The target is a tetratricopeptide repeat protein from Pseudomonadota.

Target sequence: NLGVMYANGQGVRQDDAQAVQWFRKAAEQGVAEAQYILGMAYADGQGVRQDDAQAVQWFRKAAEQGYADAQFNLGVMYANGQGVRQDNAQAVQWYRKAAEQGYADAQYNLGVMYENGRGVRQDYAQAVQ

Starting binder, a nanobody numbered sequentially along its chain: QVQLQESGGGLVQAGGSLRLSCAASGTTFNIVNRGWYRQAPGKERELVAGIFRNGFIIYADSVKSRFTISRDNAKNTVYLQMNSLKPEDTAVYYCAAVTFRGRIDMYWGQGTQVTVSS

This is the structural model for those sequences.
């Protein structure tokens, strides 16, 4: 089914709101994993009204603490202009941080950006050789 | 399927103590986020205490320093030690498990009544 969820009360389940309360309390205390999870809740509209700007704010807090999943997702949000103005240079910077921690999806996306010259100076010799 | 079973509730005088237990079954061997919520008559269910997979602990402000959450991973059980109980702590206490696998999922126990008499 297309279980379409709207931003009014029909789209926020009580169990989901209760779970978000849990992660919000930890995120406010600086727990990076909770900040990442709260960012995901805002990105997906789970337990809160969907809001990419809020997702970016929480992903940034976790990313600045070095949480690789959040660094990757923040990169994706910059690459796509979700919750922030689209910015390939910022996307590359965040992907690189996650890639340096071994985050495979960030390594892949970084490679795609090098190949296409997005947010990096295109270097065909680097990509081919 | 996660199944959660609370125990340890009951009637206690103000200033007294109770220890709640929550045994989990149906979970393989993964340690997950576990916690306690409570619901007083006519009120919304509220977070009391939680212990994250990695051991980080959170408390509601109203119970900080009086309640202690702990866990025994070998028994797949979490505990809530409740000291210095007040009449306003009267509620049904629910054990919860919270997981994240791309989305948040909540699992609830059946609840145990705690009644604090003045």

All structures and binding outcomes here are computer predictions, not measurements.

## Step 1: I51T

Problem. The binder's Ile51, in CDR2, only grazes the target's Trp22. Is I51T predicted to weaken or strengthen the association?

Solution. It does neither, so the starting design remains the parent sequence. Thr51 stays just as marginal, which may explain the indifference. Nearby, binder Leu47 gains contact with target Lys25, while binder Ile58 loses target Trp22.

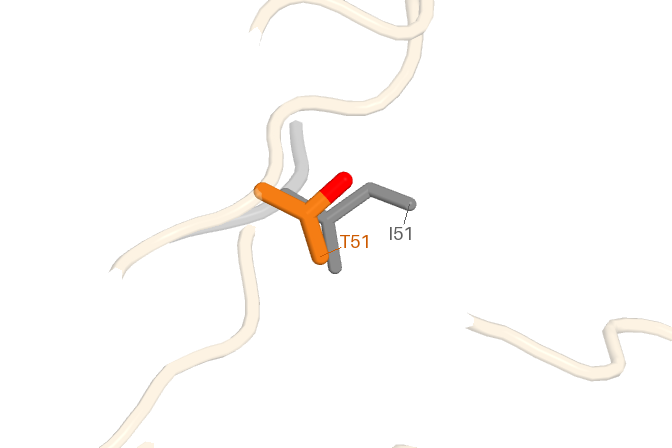
Close-up of I51T, with the old side chain gray and the new one orange; target residues, blue in close-ups, are too distant to appear here. Here and below, any dashes link polar atoms that lie close in one sampled model; the text follows the consensus of the predictions, so the two can differ.

## Step 2: F52M

Problem. The binder's Phe52, in CDR2, rests against the target's Trp22, Phe23 and Ala26. If F52M were made, would predicted binding suffer?

Solution. No, it is predicted to improve, and F52M enters the parent sequence. Of those partners, Met52 keeps only Phe23. A flexible hydrophobic chain may settle more easily in these surroundings, but the contacts alone do not explain the gain.

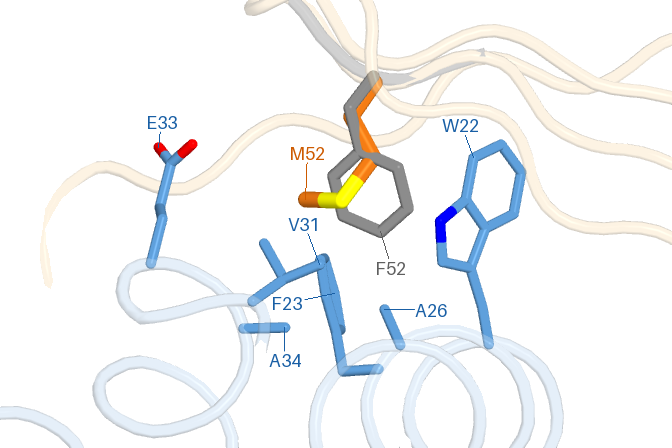
F52M, with the old binder overlaid on the new pose, among target residues including Trp22, Phe23 and Ala26.

## Step 3: Y59Q

Problem. The binder's Tyr59, in CDR2, just brushes the target's Lys25. Would Y59Q make a stronger or a weaker candidate?

Solution. Neither; predicted binding seems equivalent, and the replacement is not kept. Gln59 also skims Lys25, suggesting a peripheral position. New contacts from binder Leu47 to target Gln21 and binder Ile58 to target Lys25 bring no evident benefit.

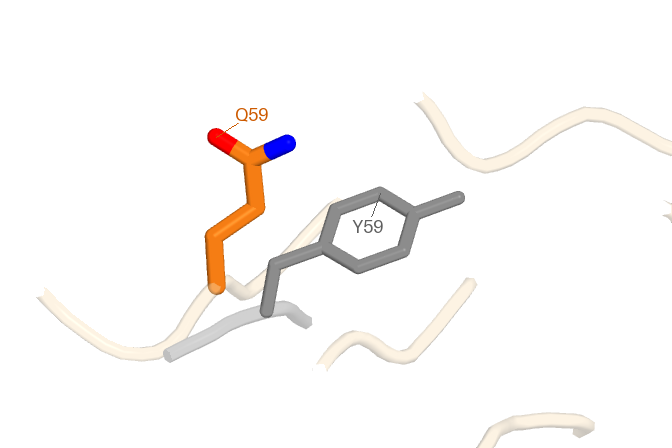
Y59Q, with no target residue near enough to be drawn.

## Step 4: V98I

Problem. The binder's Val98, in CDR3, lies against the target's Trp22 and Phe23. How would you describe the impact of V98I on predicted binding?

Solution. Positive, most likely, and V98I joins the parent sequence. Ile98 keeps both aromatic partners and also reaches target Ala19, while binder Ile58 picks up target Lys25. The extra carbon probably fills space along this hydrophobic helix face while preserving valine's branched shape.

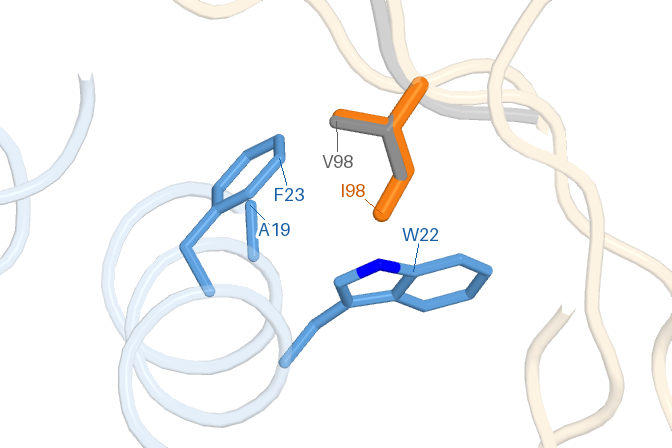
V98I beside the target's Ala19, Trp22 and Phe23.

## Step 5: G102D

Problem. The binder's Gly102, in CDR3, lightly touches the target's Met40 and Asp44. True or false: the G102D variant is predicted to bind less tightly than the parent sequence.

Solution. True, by a wide margin, so glycine stays. Asp102 makes only glancing contact with Asp44. Bringing acidic side chains together may be unfavorable, or the loop may need glycine's backbone freedom; such sparse contacts cannot settle the cause.

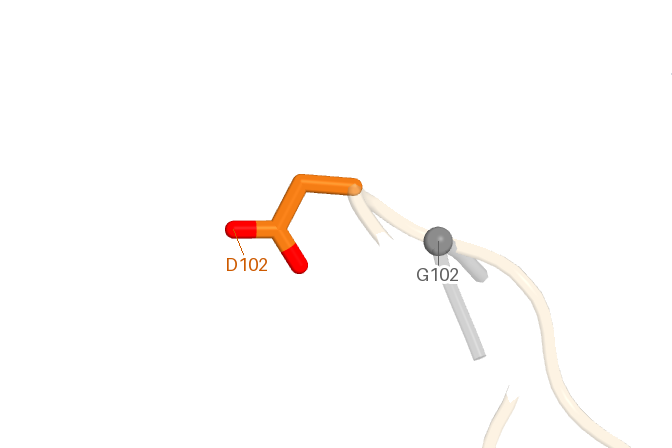
G102D, with no target residue close enough to show.

## Step 6: F56W

Problem. The binder's Phe56, in CDR2, sits against the target's Gln29 and Val31, where a helix gives way to a loop. Does F56W weaken or strengthen the modelled association?

Solution. It weakens it in the model and is dropped. Trp56 keeps both partners and hydrogen bonds to Gln29, but binder Ile58 loses target Ala26 and binder Trp108 loses target Gln18. The broad, rigid ring may shift the surrounding fit.

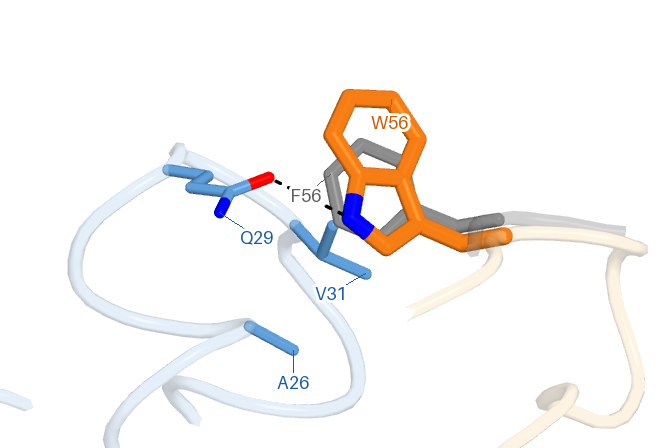
F56W near the target's Ala26, Gln29 and Val31.

## Step 7: F100D

Problem. The binder's Phe100, in CDR3, covers Tyr36, Ile37 and Met40 on a target helix. If F100D were made, would predicted binding suffer?

Solution. Yes, it is predicted to suffer greatly, and phenylalanine stays. Asp100 retains only Ile37 and lies near the target's negatively charged Glu33. Lost hydrophobic coverage and charge repulsion probably both contribute.

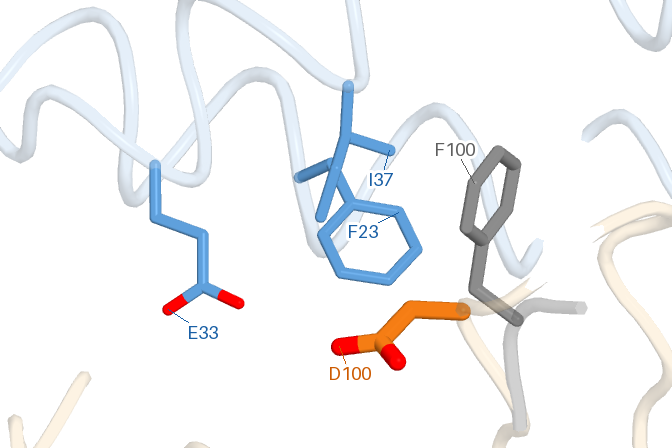
F100D, with the old binder overlaid on the new pose, beside the target's Phe23, Glu33 and Ile37.

## Step 8: N33L

Problem. The binder's Asn33, in CDR1, contacts the target's Trp22. Would N33L make a stronger or a weaker candidate?

Solution. Stronger, the prediction suggests, and N33L enters the parent sequence. Leu33 still meets Trp22, which now hydrogen bonds to binder Tyr37. Binder Val32 gains target Phe23 and Ile37, although binder Ile58 loses target Ala26 and binder Trp108 loses target Gln18. Leucine plausibly suits the aromatic surface better than a polar amide, which must shed water to be buried, and may help its neighbors settle.

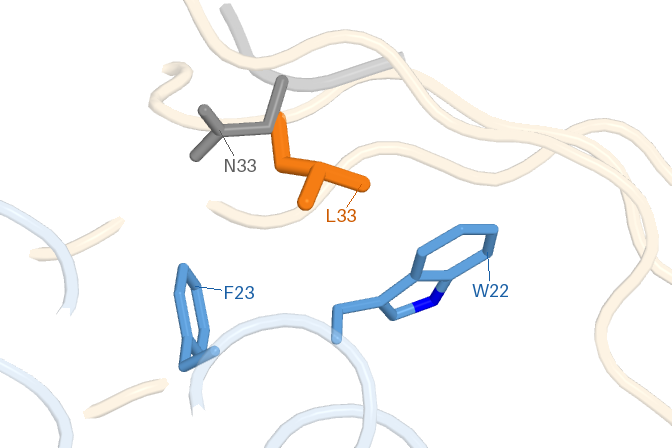
N33L next to the target's Trp22 and Phe23.

## Step 9: I104R

Problem. The binder's Ile104, in CDR3, nestles among the target's Phe23, Ile37 and Gln46, and its backbone hydrogen bonds to Gln46. True or false: the I104R variant is predicted to bind less tightly than the parent sequence.

Solution. True, and the replacement is set aside. Arg104 keeps those interactions, reaches target Ala41, forms a salt bridge with target Asp44 and adds a hydrogen bond to Gln46. The cost of placing a long, charged side chain in a largely hydrophobic site probably outweighs these additions.

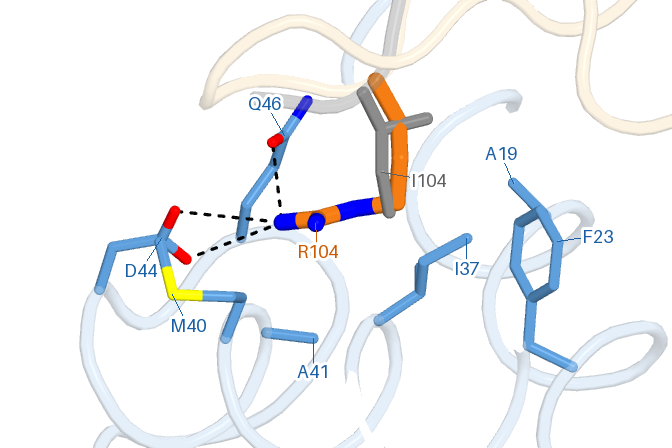
I104R among target residues including Phe23, Ile37, Ala41, Asp44 and Gln46.

## Step 10: I104E

Problem. The binder's Ile104, still against the target's Phe23, Ile37 and Gln46, now becomes glutamate. How would you describe the impact of I104E on predicted binding?

Solution. Strongly negative, most likely, so isoleucine remains. Glu104 preserves these contacts and the backbone hydrogen bond but sits near the target's Asp16. It probably pays for burying a charge, as arginine may, and faces repulsion besides.

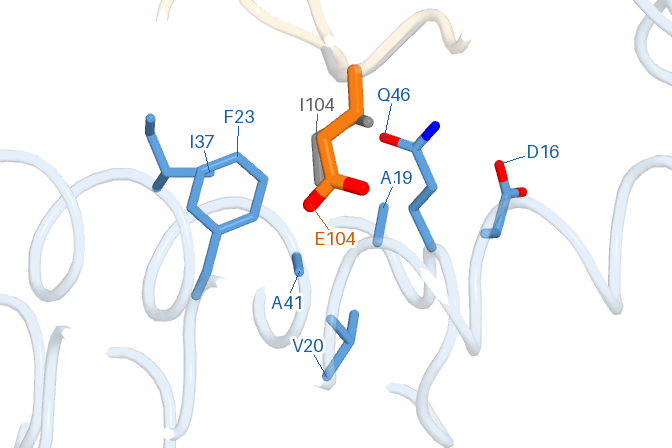
I104E among target residues including Asp16, Phe23, Ile37 and Gln46.

## Step 11: N54L

Problem. The binder's Asn54, in CDR2, scarcely reaches the target's Val31. Is N54L expected to weaken or strengthen the association?

Solution. It is expected to weaken it and is not kept. Leu54 finds no lasting target contact, and binder Ile98 loses target Trp22. Asparagine may support the loop's shape, whereas leucine offers a hydrophobic group with nothing on the target to cover.

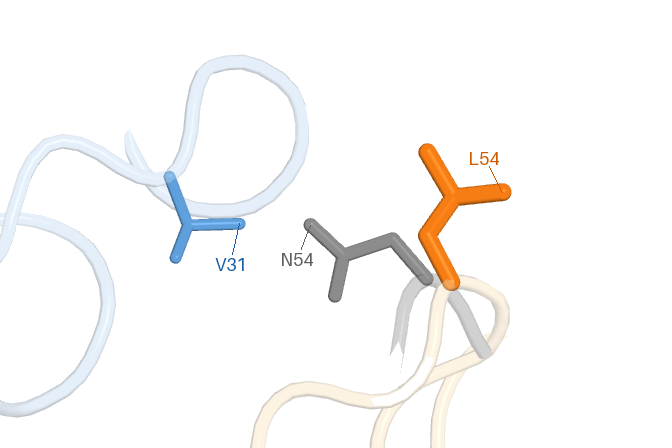
N54L with the target's Val31.

## Step 12: G50P

Problem. The binder's Gly50, in CDR2, makes faint contact with the target's Trp22. If G50P were made, would predicted binding suffer?

Solution. Yes, the predicted loss is large, and glycine stays. Pro50 presses against Trp22, which loses its contact with binder Ile58, while binder Met52 gains target Glu33. Proline's ring may crowd the tryptophan or distort the binder's backbone.

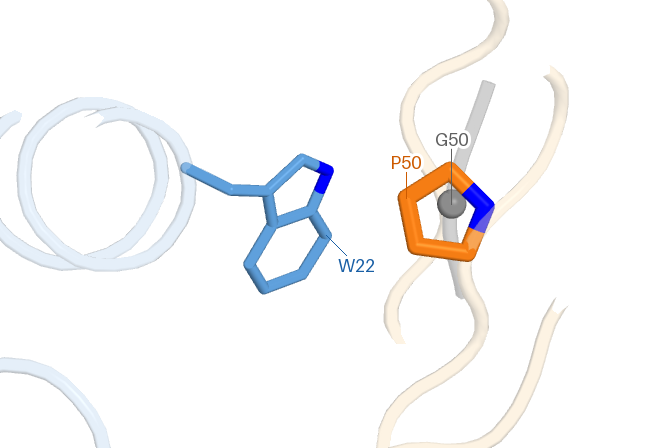
G50P beside the target's Trp22.

## Step 13: I104V

Problem. The binder's Ile104 touches the target's Phe23, Ile37 and Gln46. Would I104V, one carbon shorter, make a stronger or a weaker candidate?

Solution. Neither; predicted binding seems equivalent, and the parent sequence stands. Val104 keeps Phe23 and the backbone hydrogen bond to Gln46 but gives up the other packing, while binder Met52 gains target Val31. An uncharged, branched side chain with that bond intact appears sufficient.

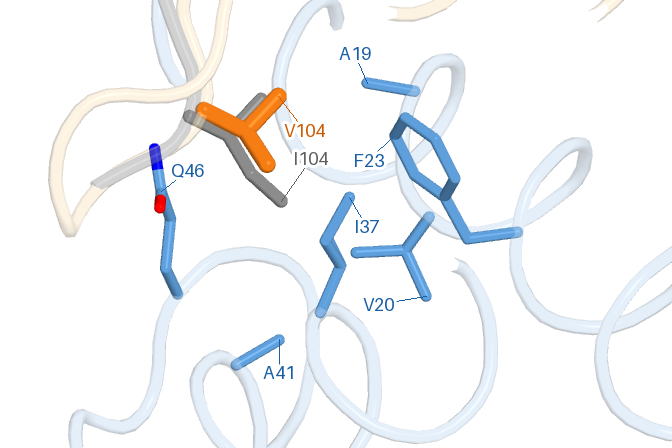
I104V among target residues including Phe23, Ile37 and Gln46.

## Step 14: M106H

Problem. The binder's Met106, in CDR3, leans on the target's Asp15. How would you describe the impact of M106H on predicted binding?

Solution. Negligible, most likely, so methionine remains. His106 keeps Asp15 and hydrogen bonds to target Asp16. Binder Arg45 gains a salt bridge to Asp15, and binder Arg53 packs against target Glu33. However, binder Trp108 loses its hydrogen bond to Asp15 and binder Ile98 loses target Trp22, so the changes may cancel.

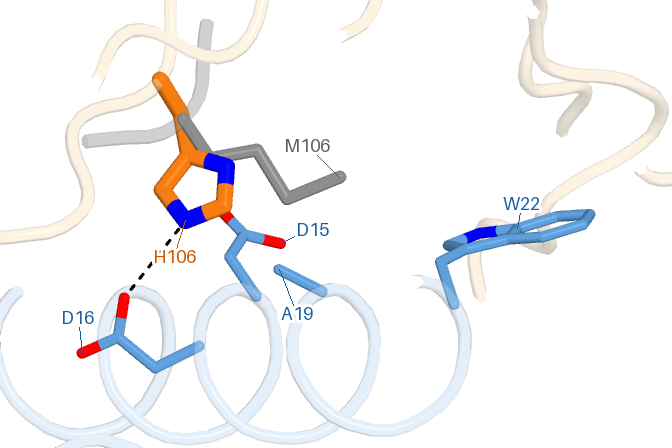
M106H near the target's Asp15, Asp16, Ala19 and Trp22.

## Step 15: F56R

Problem. The binder's Phe56 now rests on the target's Ala26, Gln29 and Val31. True or false: the F56R variant is predicted to bind less tightly than the parent sequence.

Solution. False; predicted binding is roughly equal, and phenylalanine stays. Arg56 contacts Gln29 and Val31 and hydrogen bonds to Gln29's side chain and backbone, while binder Ile58 takes over Ala26. Flexible arginine may adapt to this partly polar spot more readily than tryptophan.

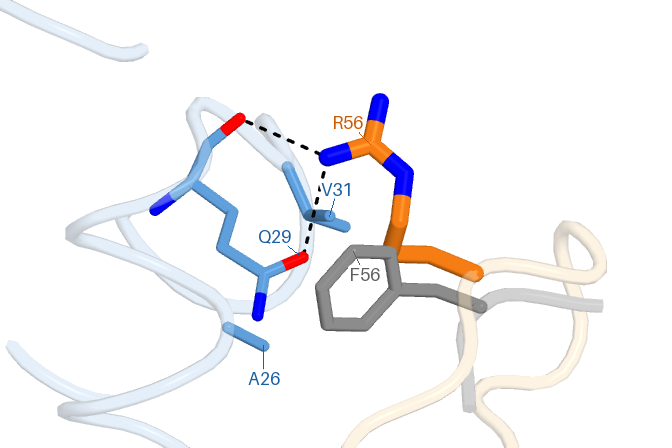
F56R near the target's Ala26, Gln29 and Val31.

## Step 16: M52F

Problem. The binder's Met52 now touches the target's Phe23 and Ala34. Does M52F, which restores the original residue, weaken or strengthen the modelled association?

Solution. It does neither, and methionine is retained. Phe52 again meets target Trp22, Phe23 and Ala26; binder Ile58 gains Ala26, and binder Ile98 loses Trp22. Methionine's earlier advantage seems to depend on context, fading now that the binder carries Leu33 and Ile98.

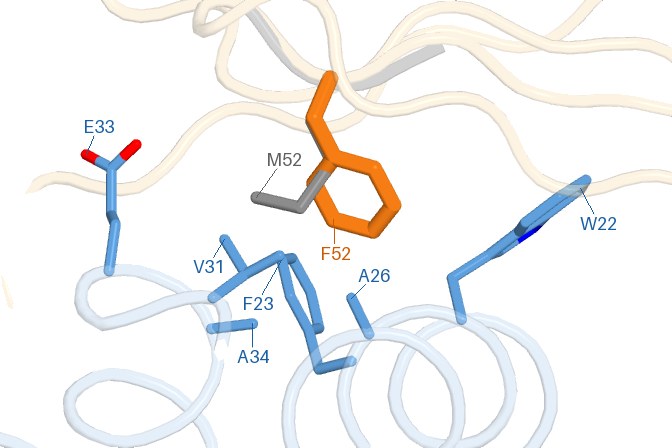
M52F among target residues including Trp22, Phe23, Ala26 and Ala34.

## Step 17: I104P

Problem. The binder's Ile104 meets the target's Phe23, Ile37 and Gln46, with a backbone hydrogen bond to Gln46. If I104P were made, would predicted binding suffer?

Solution. Yes, it is predicted to suffer, and the replacement is dropped. Pro104 trades all those interactions for target Ala19. Binder Met106 gains target Gln18, and binder Trp108 stops packing against target Asp15. Proline restricts the backbone and lacks an amide hydrogen, which probably explains the loss of the bond that valine preserves.

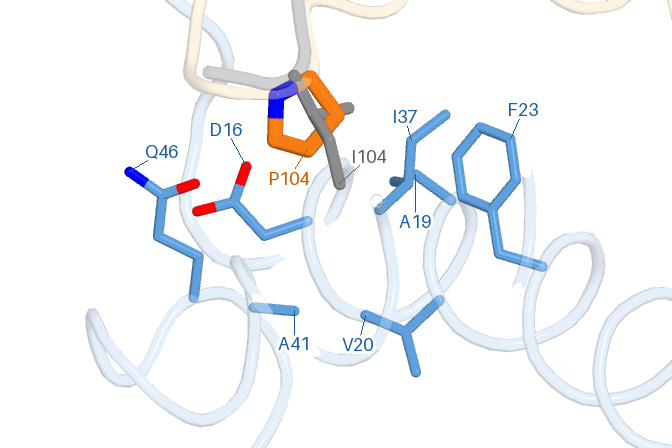
I104P among target residues including Ala19, Phe23, Ile37 and Gln46.

## What this target wants

The best design overall carries N33L, F52M and V98I: QVQLQESGGGLVQAGGSLRLSCAASGTTFNIVLRGWYRQAPGKERELVAGIMRNGFIIYADSVKSRFTISRDNAKNTVYLQMNSLKPEDTAVYYCAAITFRGRIDMYWGQGTQVTVSS

It is predicted to bind far better than the starting design, and its interface is modelled with confidence.

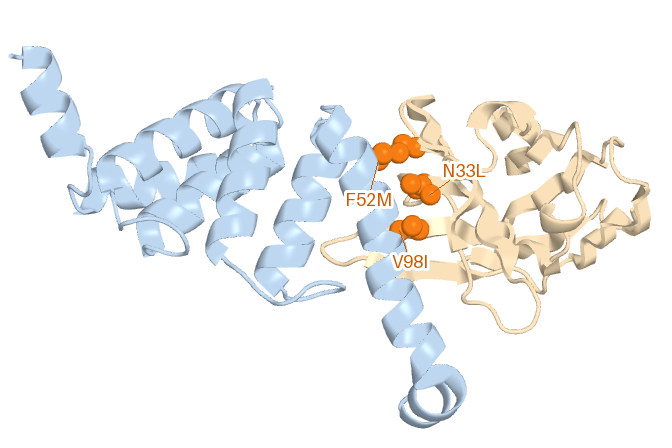
The final complex, with the target pale blue, the binder pale orange and side chains that differ from the start as orange spheres.

The predictions favor hydrophobic coverage of the target's helices around Trp22, Phe23 and Ile37. In the binder, that means leucine at 33, isoleucine at 98 and, alongside these, methionine or phenylalanine at 52. They also favor keeping the large nonpolar Phe100, and isoleucine or valine at 104 with its backbone bonded to target Gln46.

Polar contacts surround this core: binder Tyr37 bonds to target Gln18 and Trp22, binder Arg45 to target Gln18, binder Trp108 to target Asp15, and binder Arg53 pairs with target Glu33. No step replaces these binder residues, so their individual importance is untested. The binder replacements I51T, Y59Q, F56R and M106H are each tolerated without predicted gain.

Within the binder, the predictions disfavor acidic residues at 100, 102 and 104 and proline at 50 most sharply. They also disfavor arginine or proline at 104, tryptophan at 56 and leucine at 54. Overall, they favor modest refinements of hydrophobic fit that leave Gly50, Asn54 and Gly102 in place; an added hydrogen bond or salt bridge does not by itself promise better predicted binding.